Biochemist: The target is a virginiamycin B lyase family protein from Actinomycetes, possibly a single domain: MADSAAEPYALTTGPDGALWFTLVHSGRIGRFVPGREPTSHRLAPDSGPTVITPGPDGALWFTEHKADRIGRITTDGVIDEFDLPTPGCGPFGIAAGPDGALWTALEIGALARVTPADSTT

The starting binder is a nanobody, numbered sequentially rather than by an antibody scheme: QVQLQESGGGLVQAGGSLRLSCAASGNTDSIKDTGWYRQAPGKEREFVASISKNGIEEYADSVKGRFTISRDNAKNTVYLQMNSLKPEDTAVYYCAVGVYDERRRRPTFPYWGQGTQVTVSS

Computed backbone of the complex, before any changes:
Amino acid sequence: MADSAAEPYALTTGPDGALWFTLVHSGRIGRFVPGREPTSHRLAPDSGPTVITPGPDGALWFTEHKADRIGRITTDGVIDEFDLPTPGCGPFGIAAGPDGALWTALEIGALARVTPADSTT
Amino acid sequence: QVQLQESGGGLVQAGGSLRLSCAASGNTDSIKDTGWYRQAPGKEREFVASISKNGIEEYADSVKGRFTISRDNAKNTVYLQMNSLKPEDTAVYYCAVGVYDERRRRPTFPYWGQGTQVTVSS
Repeated sequence: MADSAAEPYALTTGPDGALWFTLVHSGRIGRFVPGREPTSHRLAPDSGPTVITPGPDGALWFTEHKADRIGRITTDGVIDEFDLPTPGCGPFGIAAGPDGALWTALEIGALARVTPADSTT
Repeated sequence: QVQLQESGGGLVQAGGSLRLSCAASGNTDSIKDTGWYRQAPGKEREFVASISKNGIEEYADSVKGRFTISRDNAKNTVYLQMNSLKPEDTAVYYCAVGVYDERRRRPTFPYWGQGTQVTVSS
């Protein structure tokens, strides 16, 4: 059972029909299906996950504002985390863009573009 | 030790295109990311675009949708395709790389090229 002090920041409906949410202070990604026990998945330390969105690859993508990373979690709970090139860039918002990539807004006045790694060989 | 050679600058009319190249040689396996910066006369050097070892691209707000960065790993070369150029894009463009120095066990400052002039006439 998640602690009642858990502080969800953002949530979205995933491609599996569940609610997926960020737990900014505990550094976790949560998943909830009504009528079932909620679960969560631990990120690397000091992540500070903020915004989460479904990606074009069927996974959930999220920003780790504190760590300057972009994260990806599959509906089965497999996590990949990617460092952004510029230290201190401050990723906040993330969304699937019109070009099929993930775009995130950076506090330094820039955008980052991430192409899902699981595209065809 | 990484050495950088920029090319592709020049004079172009507004609305035109240029492609800049940054070829890296030396200890290229140590490169973490490669980026383009620019400096117009009387202004501070500013970030333009970068690409990480993992292929993550970053773009300054002023160039998004017009500039595209890409990398050819076989040639150790990073490209900046600049489309829909404006007179405001006139600047010296510098290639820079960030590396982690394993011998010193700390990050080092980026290596920089000598710059290539881009001039966009109205």

Where does it sit?

Structural biologist: Binder E57, Y59 and D61 pair their backbones with target strand residues R113, L111 and G109, while CDR2 also covers the target loop around P85. Every structure and binding effect here is a computed prediction, not a measurement.

Biochemist: In CDR2, S52 rests against target P85. Does S52G make this a better binder?

Structural biologist: Yes, it is predicted to, and it becomes the template, our running best. G52 only grazes the proline, while binder N54 gains a hydrogen bond to the target's D83 backbone. Removing the side chain probably lets CDR2 settle better.

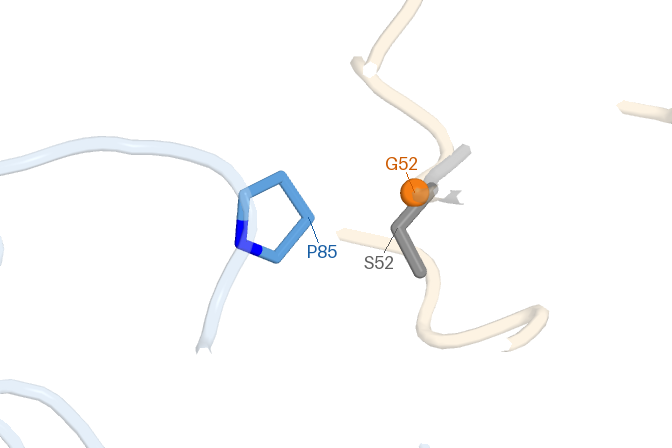
S52G beside target P85, with the old side chain gray, the new orange and target residues blue. Only one of the repeated predictions is pictured each time, with dashes for its possible hydrogen bonds; the text counts only contacts that most of the models share.

Biochemist: CDR1's D33 touches target P85, CDR2's I56 covers target L84, P85 and V114, and neighboring E57 salt-bridges to target R113. True or false: D33L+I56F+E57L strengthens binding.

Structural biologist: False; predicted binding gets far weaker. The nanobody repositions, with L33 against target W103 and L111, F56 skimming target T86 and L106, and L57 without a stable partner. Losing the strand pairing and salt bridge at 57 may contribute.

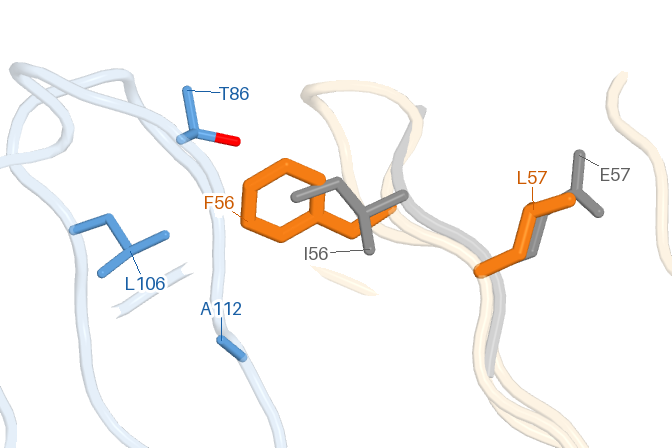
I56F+E57L near target T86, L106 and A112, with the old binder overlaid on the new pose.

Biochemist: CDR2's E58 hydrogen-bonds to target T86 and lies against P85, L106 and A112. CDR1's T28 and CDR3's R103 have no consistent contacts. Is T28I+E58A+R103Y a stronger binder?

Structural biologist: Yes, stronger in the model, so it becomes the template. I28 and Y103 stay unengaged, and A58 keeps only target A112. Binder E57 loses its salt bridge, but K32 gains one with target D83, and binder D33 and F47 reach target T86. These new contacts may outweigh the losses.

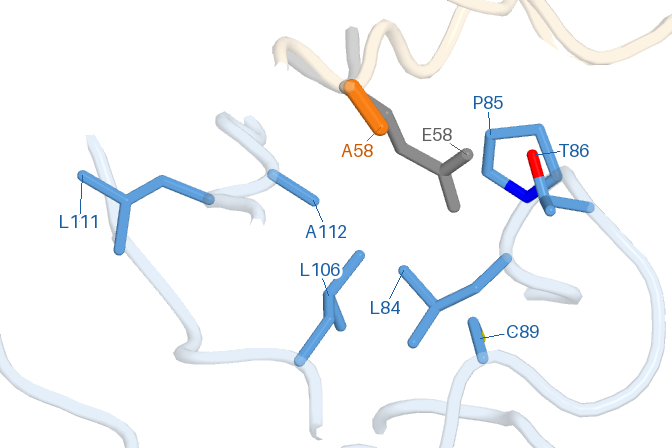
E58A among target P85, T86, L106 and A112.

Biochemist: With binder A58 touching just target A112, does the reversal A58E leave binding unchanged?

Structural biologist: No, predicted binding goes down. The glutamate's hydrogen bonds and E57's salt bridge return, but those new contacts of binder K32, D33 and F47 disappear. Alanine therefore helps this template, perhaps by permitting that alternative arrangement.

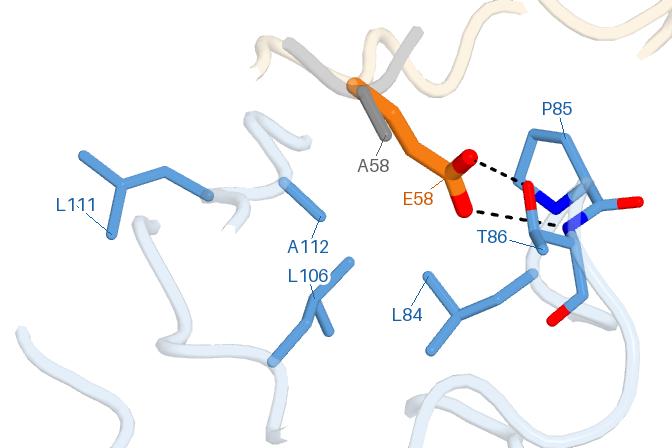
A58E beside target P85, T86, L106 and A112.

Biochemist: CDR1's K32 pairs with target D83, and binder G52 grazes target P85. Is K32D+G52S worse at binding than the template?

Structural biologist: Yes, it is predicted to be far worse. D32 disengages, S52 leans on the proline again, and binder N54 loses its hydrogen bond. Repulsion from target D83 plausibly compounds the cost of restoring serine.

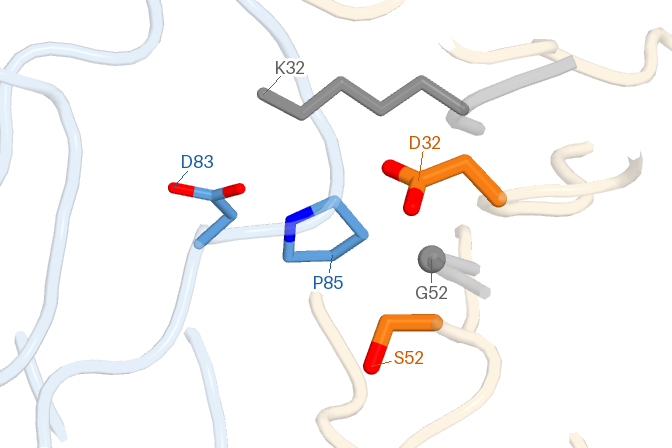
K32D+G52S with target D83 and P85.

Biochemist: In CDR2, G52 skims target P85, N54 bonds to target D83's backbone, and A58 meets target A112. Does G52F+N54H+A58W make a better binder?

Structural biologist: No, a far worse one by prediction. No reliable pose emerges, so contacts cannot explain it, though two large aromatics replacing tiny residues could overcrowd the interface.

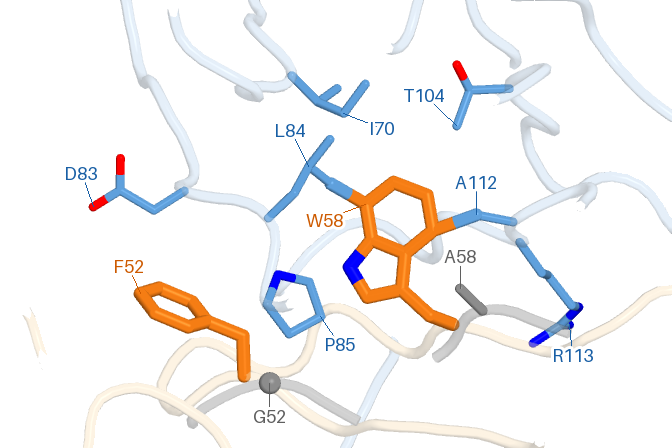
G52F+A58W with target D83, L84, P85, A112 and R113.

Biochemist: Binder D33 touches target P85 and bonds to T86's backbone. In CDR3, P107 rests on target P87, while F109 lacks a stable contact. True or false: D33T+P107V+F109L strengthens binding.

Structural biologist: True, predicted binding improves, and this is the new template. Binder T33 and S50 hydrogen-bond to target P85's backbone, and both V107 and L109 meet target P87. A better fit around this loop may outweigh the loss of binder K32's salt bridge, but no single change can take the credit.

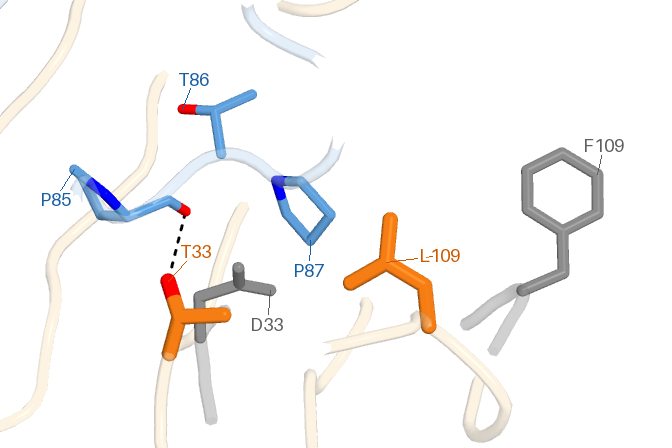
D33T+F109L along target P85, T86 and P87.

Biochemist: Binder G52 brushes target P85, I56 covers target P85 and V114, and A58 touches target A112. Is G52L+I56Y+A58M a stronger binder?

Structural biologist: No, it is computed to be much weaker, in a different pose. L52 brushes target F82 and D83, Y56 moves onto target W61, F82, T115 and P116, and M58 meets target L84, P85 and A112. The original arrangement probably cannot hold so much bulk.

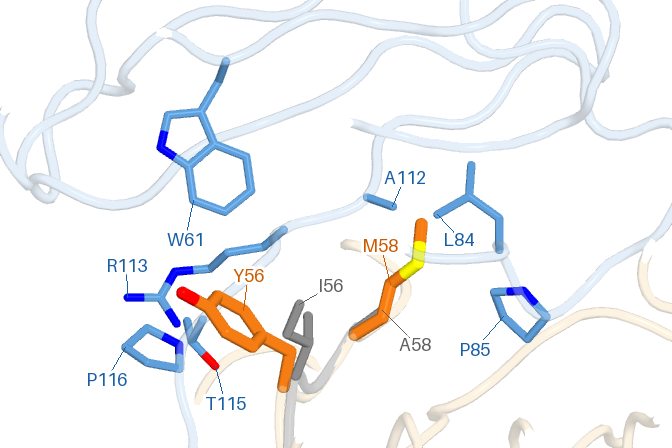
I56Y+A58M near target W61, P85, A112 and P116, with the old binder overlaid on the new pose.

Biochemist: Binder A58 still sits against target A112. On this template, does A58E leave binding unchanged?

Structural biologist: Yes, essentially unchanged in the prediction, so the template keeps alanine. E58 hydrogen-bonds to target T86 and packs more widely, while binder S50 loses target P85. The trade seems even now, suggesting that the preference at 58 depends on the rest of the binder.

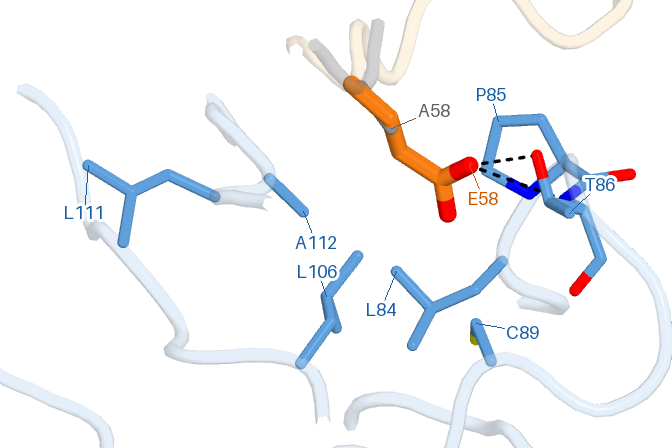
A58E among target P85, T86, L106 and A112.

Biochemist: Binder T33 bonds to target P85, CDR2's I51 grazes that proline, and A58 meets target A112. Is T33M+I51L+A58K worse than the template?

Structural biologist: Yes, modelled binding is far worse, and the pose changes. M33 touches target I108, L51 has no lasting contact, and K58 reaches target H65 and G88 and salt-bridges to D68. The longer side chains may fit the original site poorly, and a new salt bridge need not compensate.

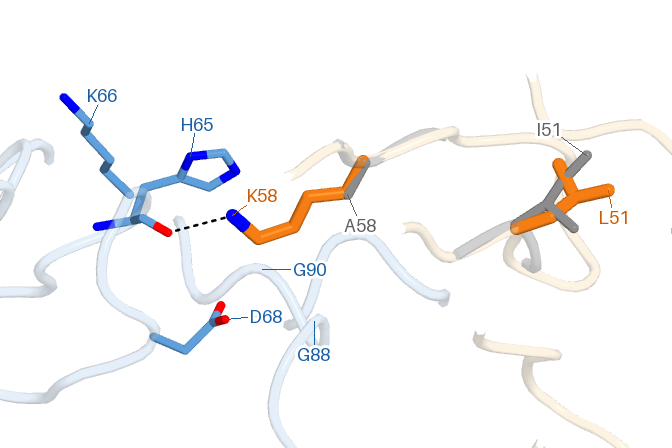
I51L+A58K near target H65, D68 and G88, with the old binder overlaid on the new pose.

Biochemist: Binder A58 contacts target A112, and binder L109 contacts target P87. Does A58E+L109F make a better binder?

Structural biologist: Yes, by prediction, and both changes enter the template. E58 bonds to target T86's backbone and side chain, binder E57 regains its salt bridge, and F109 lies against target P87. Since A58E alone is neutral here, phenylalanine seems to tip the balance, at least alongside glutamate. Aromatic rings often pack well against proline.

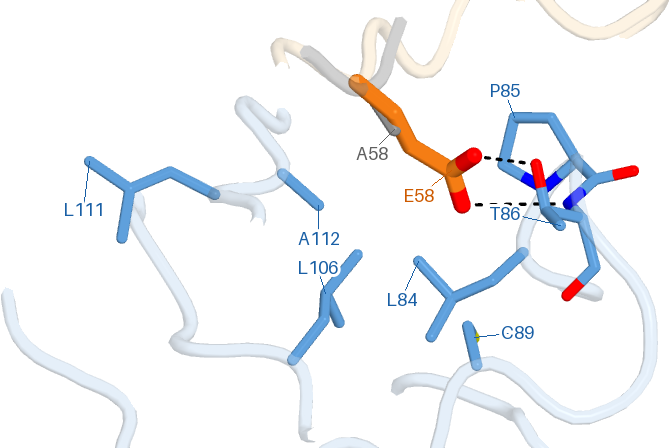
A58E with target P85, T86, L106 and A112.

Biochemist: In CDR2, K53 brushes target T121, N54 bonds to target D83's backbone, and E57 pairs with target R113. True or false: K53Q+N54R+E57D strengthens binding.

Structural biologist: False; it is expected to get far weaker. D57 preserves the interactions with target R113, but Q53 disengages and R54 exchanges the hydrogen bond for contact with target F82. Binder I56 and E58 also lose some packing. The lost bond is a plausible cause, though not isolated.

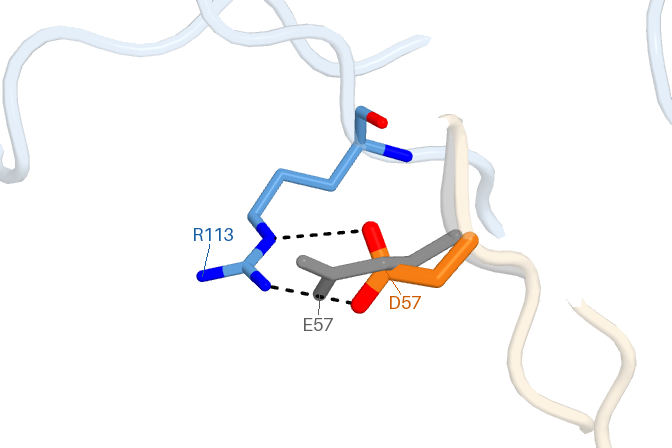
E57D beside target R113.

Biochemist: Binder E58 lies against target P85, L106 and A112 and bonds to T86. Is the E58V variant a stronger binder?

Structural biologist: No, it is predicted to be weaker. Valine keeps the nonpolar contacts but cannot make the hydrogen bonds to target T86. Those bonds probably help repay the space a larger side chain takes here.

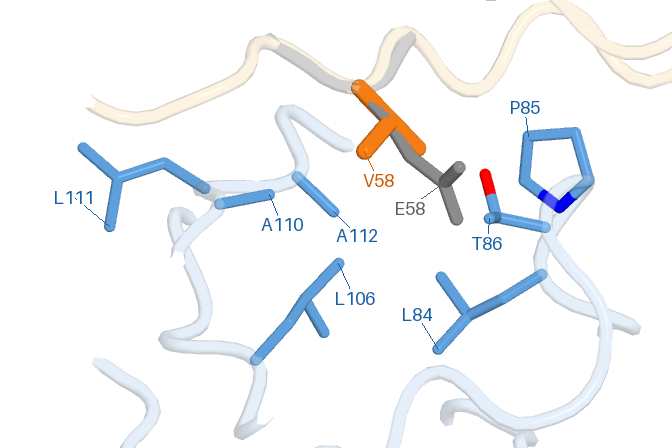
E58V among target P85, T86, L106 and A112.

Biochemist: CDR2's N54 and Y59 bond to the backbones of target D83 and L111, and binder F109 rests on target P87. Does N54R+Y59G+F109Y leave binding unchanged?

Structural biologist: No, computed binding falls sharply. G59 keeps the backbone pairing and Y109 the proline contact, but R54 again trades its bond for target F82, and binder E57 loses its salt bridge. Glycine may also loosen the strand, so arginine cannot take all the blame.

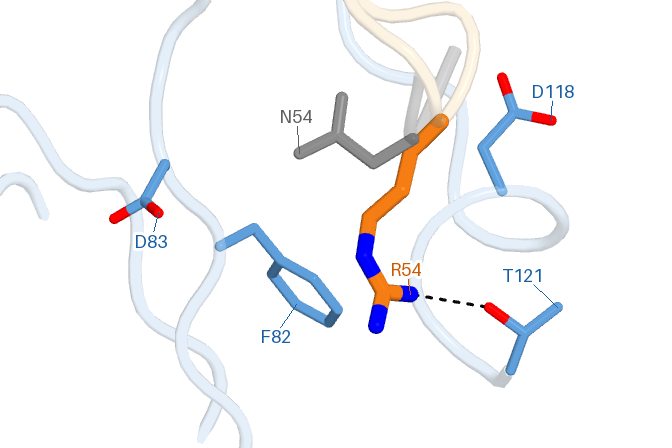
N54R near target F82, D83, D118 and T121.

Biochemist: Binder T33 touches target P85, G52 grazes it, and E58 bonds to target T86. Is T33I+G52R+E58D worse than the template?

Structural biologist: Yes, far worse by prediction, with no dependable pose to read contacts from. Arginine may crowd the proline, and aspartate may be too short to replace glutamate.

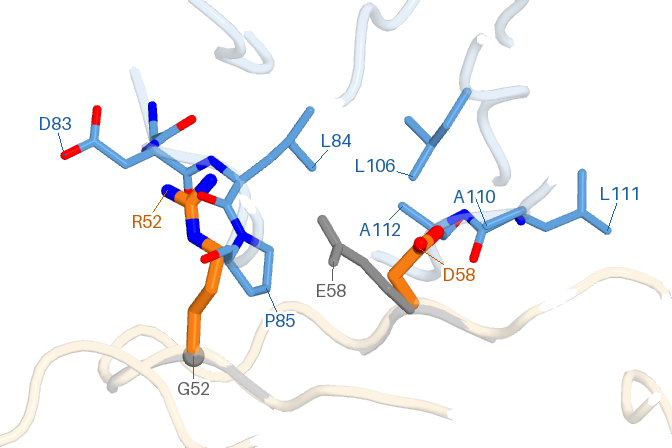
G52R+E58D near target D83, P85, L106 and A112, with the variant overlaid on the template's pose.

Biochemist: Which design is best overall?

Structural biologist: The one carrying T28I+D33T+S52G+R103Y+P107V, with a confidently modelled interface and far better predicted binding than the start: QVQLQESGGGLVQAGGSLRLSCAASGNIDSIKTTGWYRQAPGKEREFVASIGKNGIEEYADSVKGRFTISRDNAKNTVYLQMNSLKPEDTAVYYCAVGVYDEYRRRVTFPYWGQGTQVTVSS

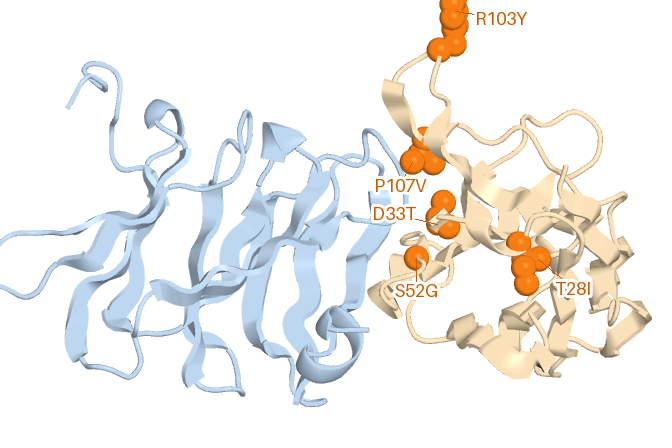
The final complex, with the target pale blue, the binder pale orange and side chains differing from the start as orange spheres.

Biochemist: So what does this target want from a binder?

Structural biologist: The predictions favor backbone pairing from binder positions 57, 59 and 61 to the target strand, plus a close fit around the target's P85 to P87 loop. On the binder, that means glycine at 52, asparagine at 54 to bond with target D83, isoleucine at 56 for the hydrophobic patch, and an acid at 57 facing target R113. They also favor T33 against target P85, and V107 and F109 against target P87, although most of these preferences come from combined changes.

At binder 58, alanine or glutamate can serve depending on context, and valine falls short of glutamate in the best design. The predictions disfavor combinations that add bulk at 52, replace N54, or put large aromatics at 56 or 58.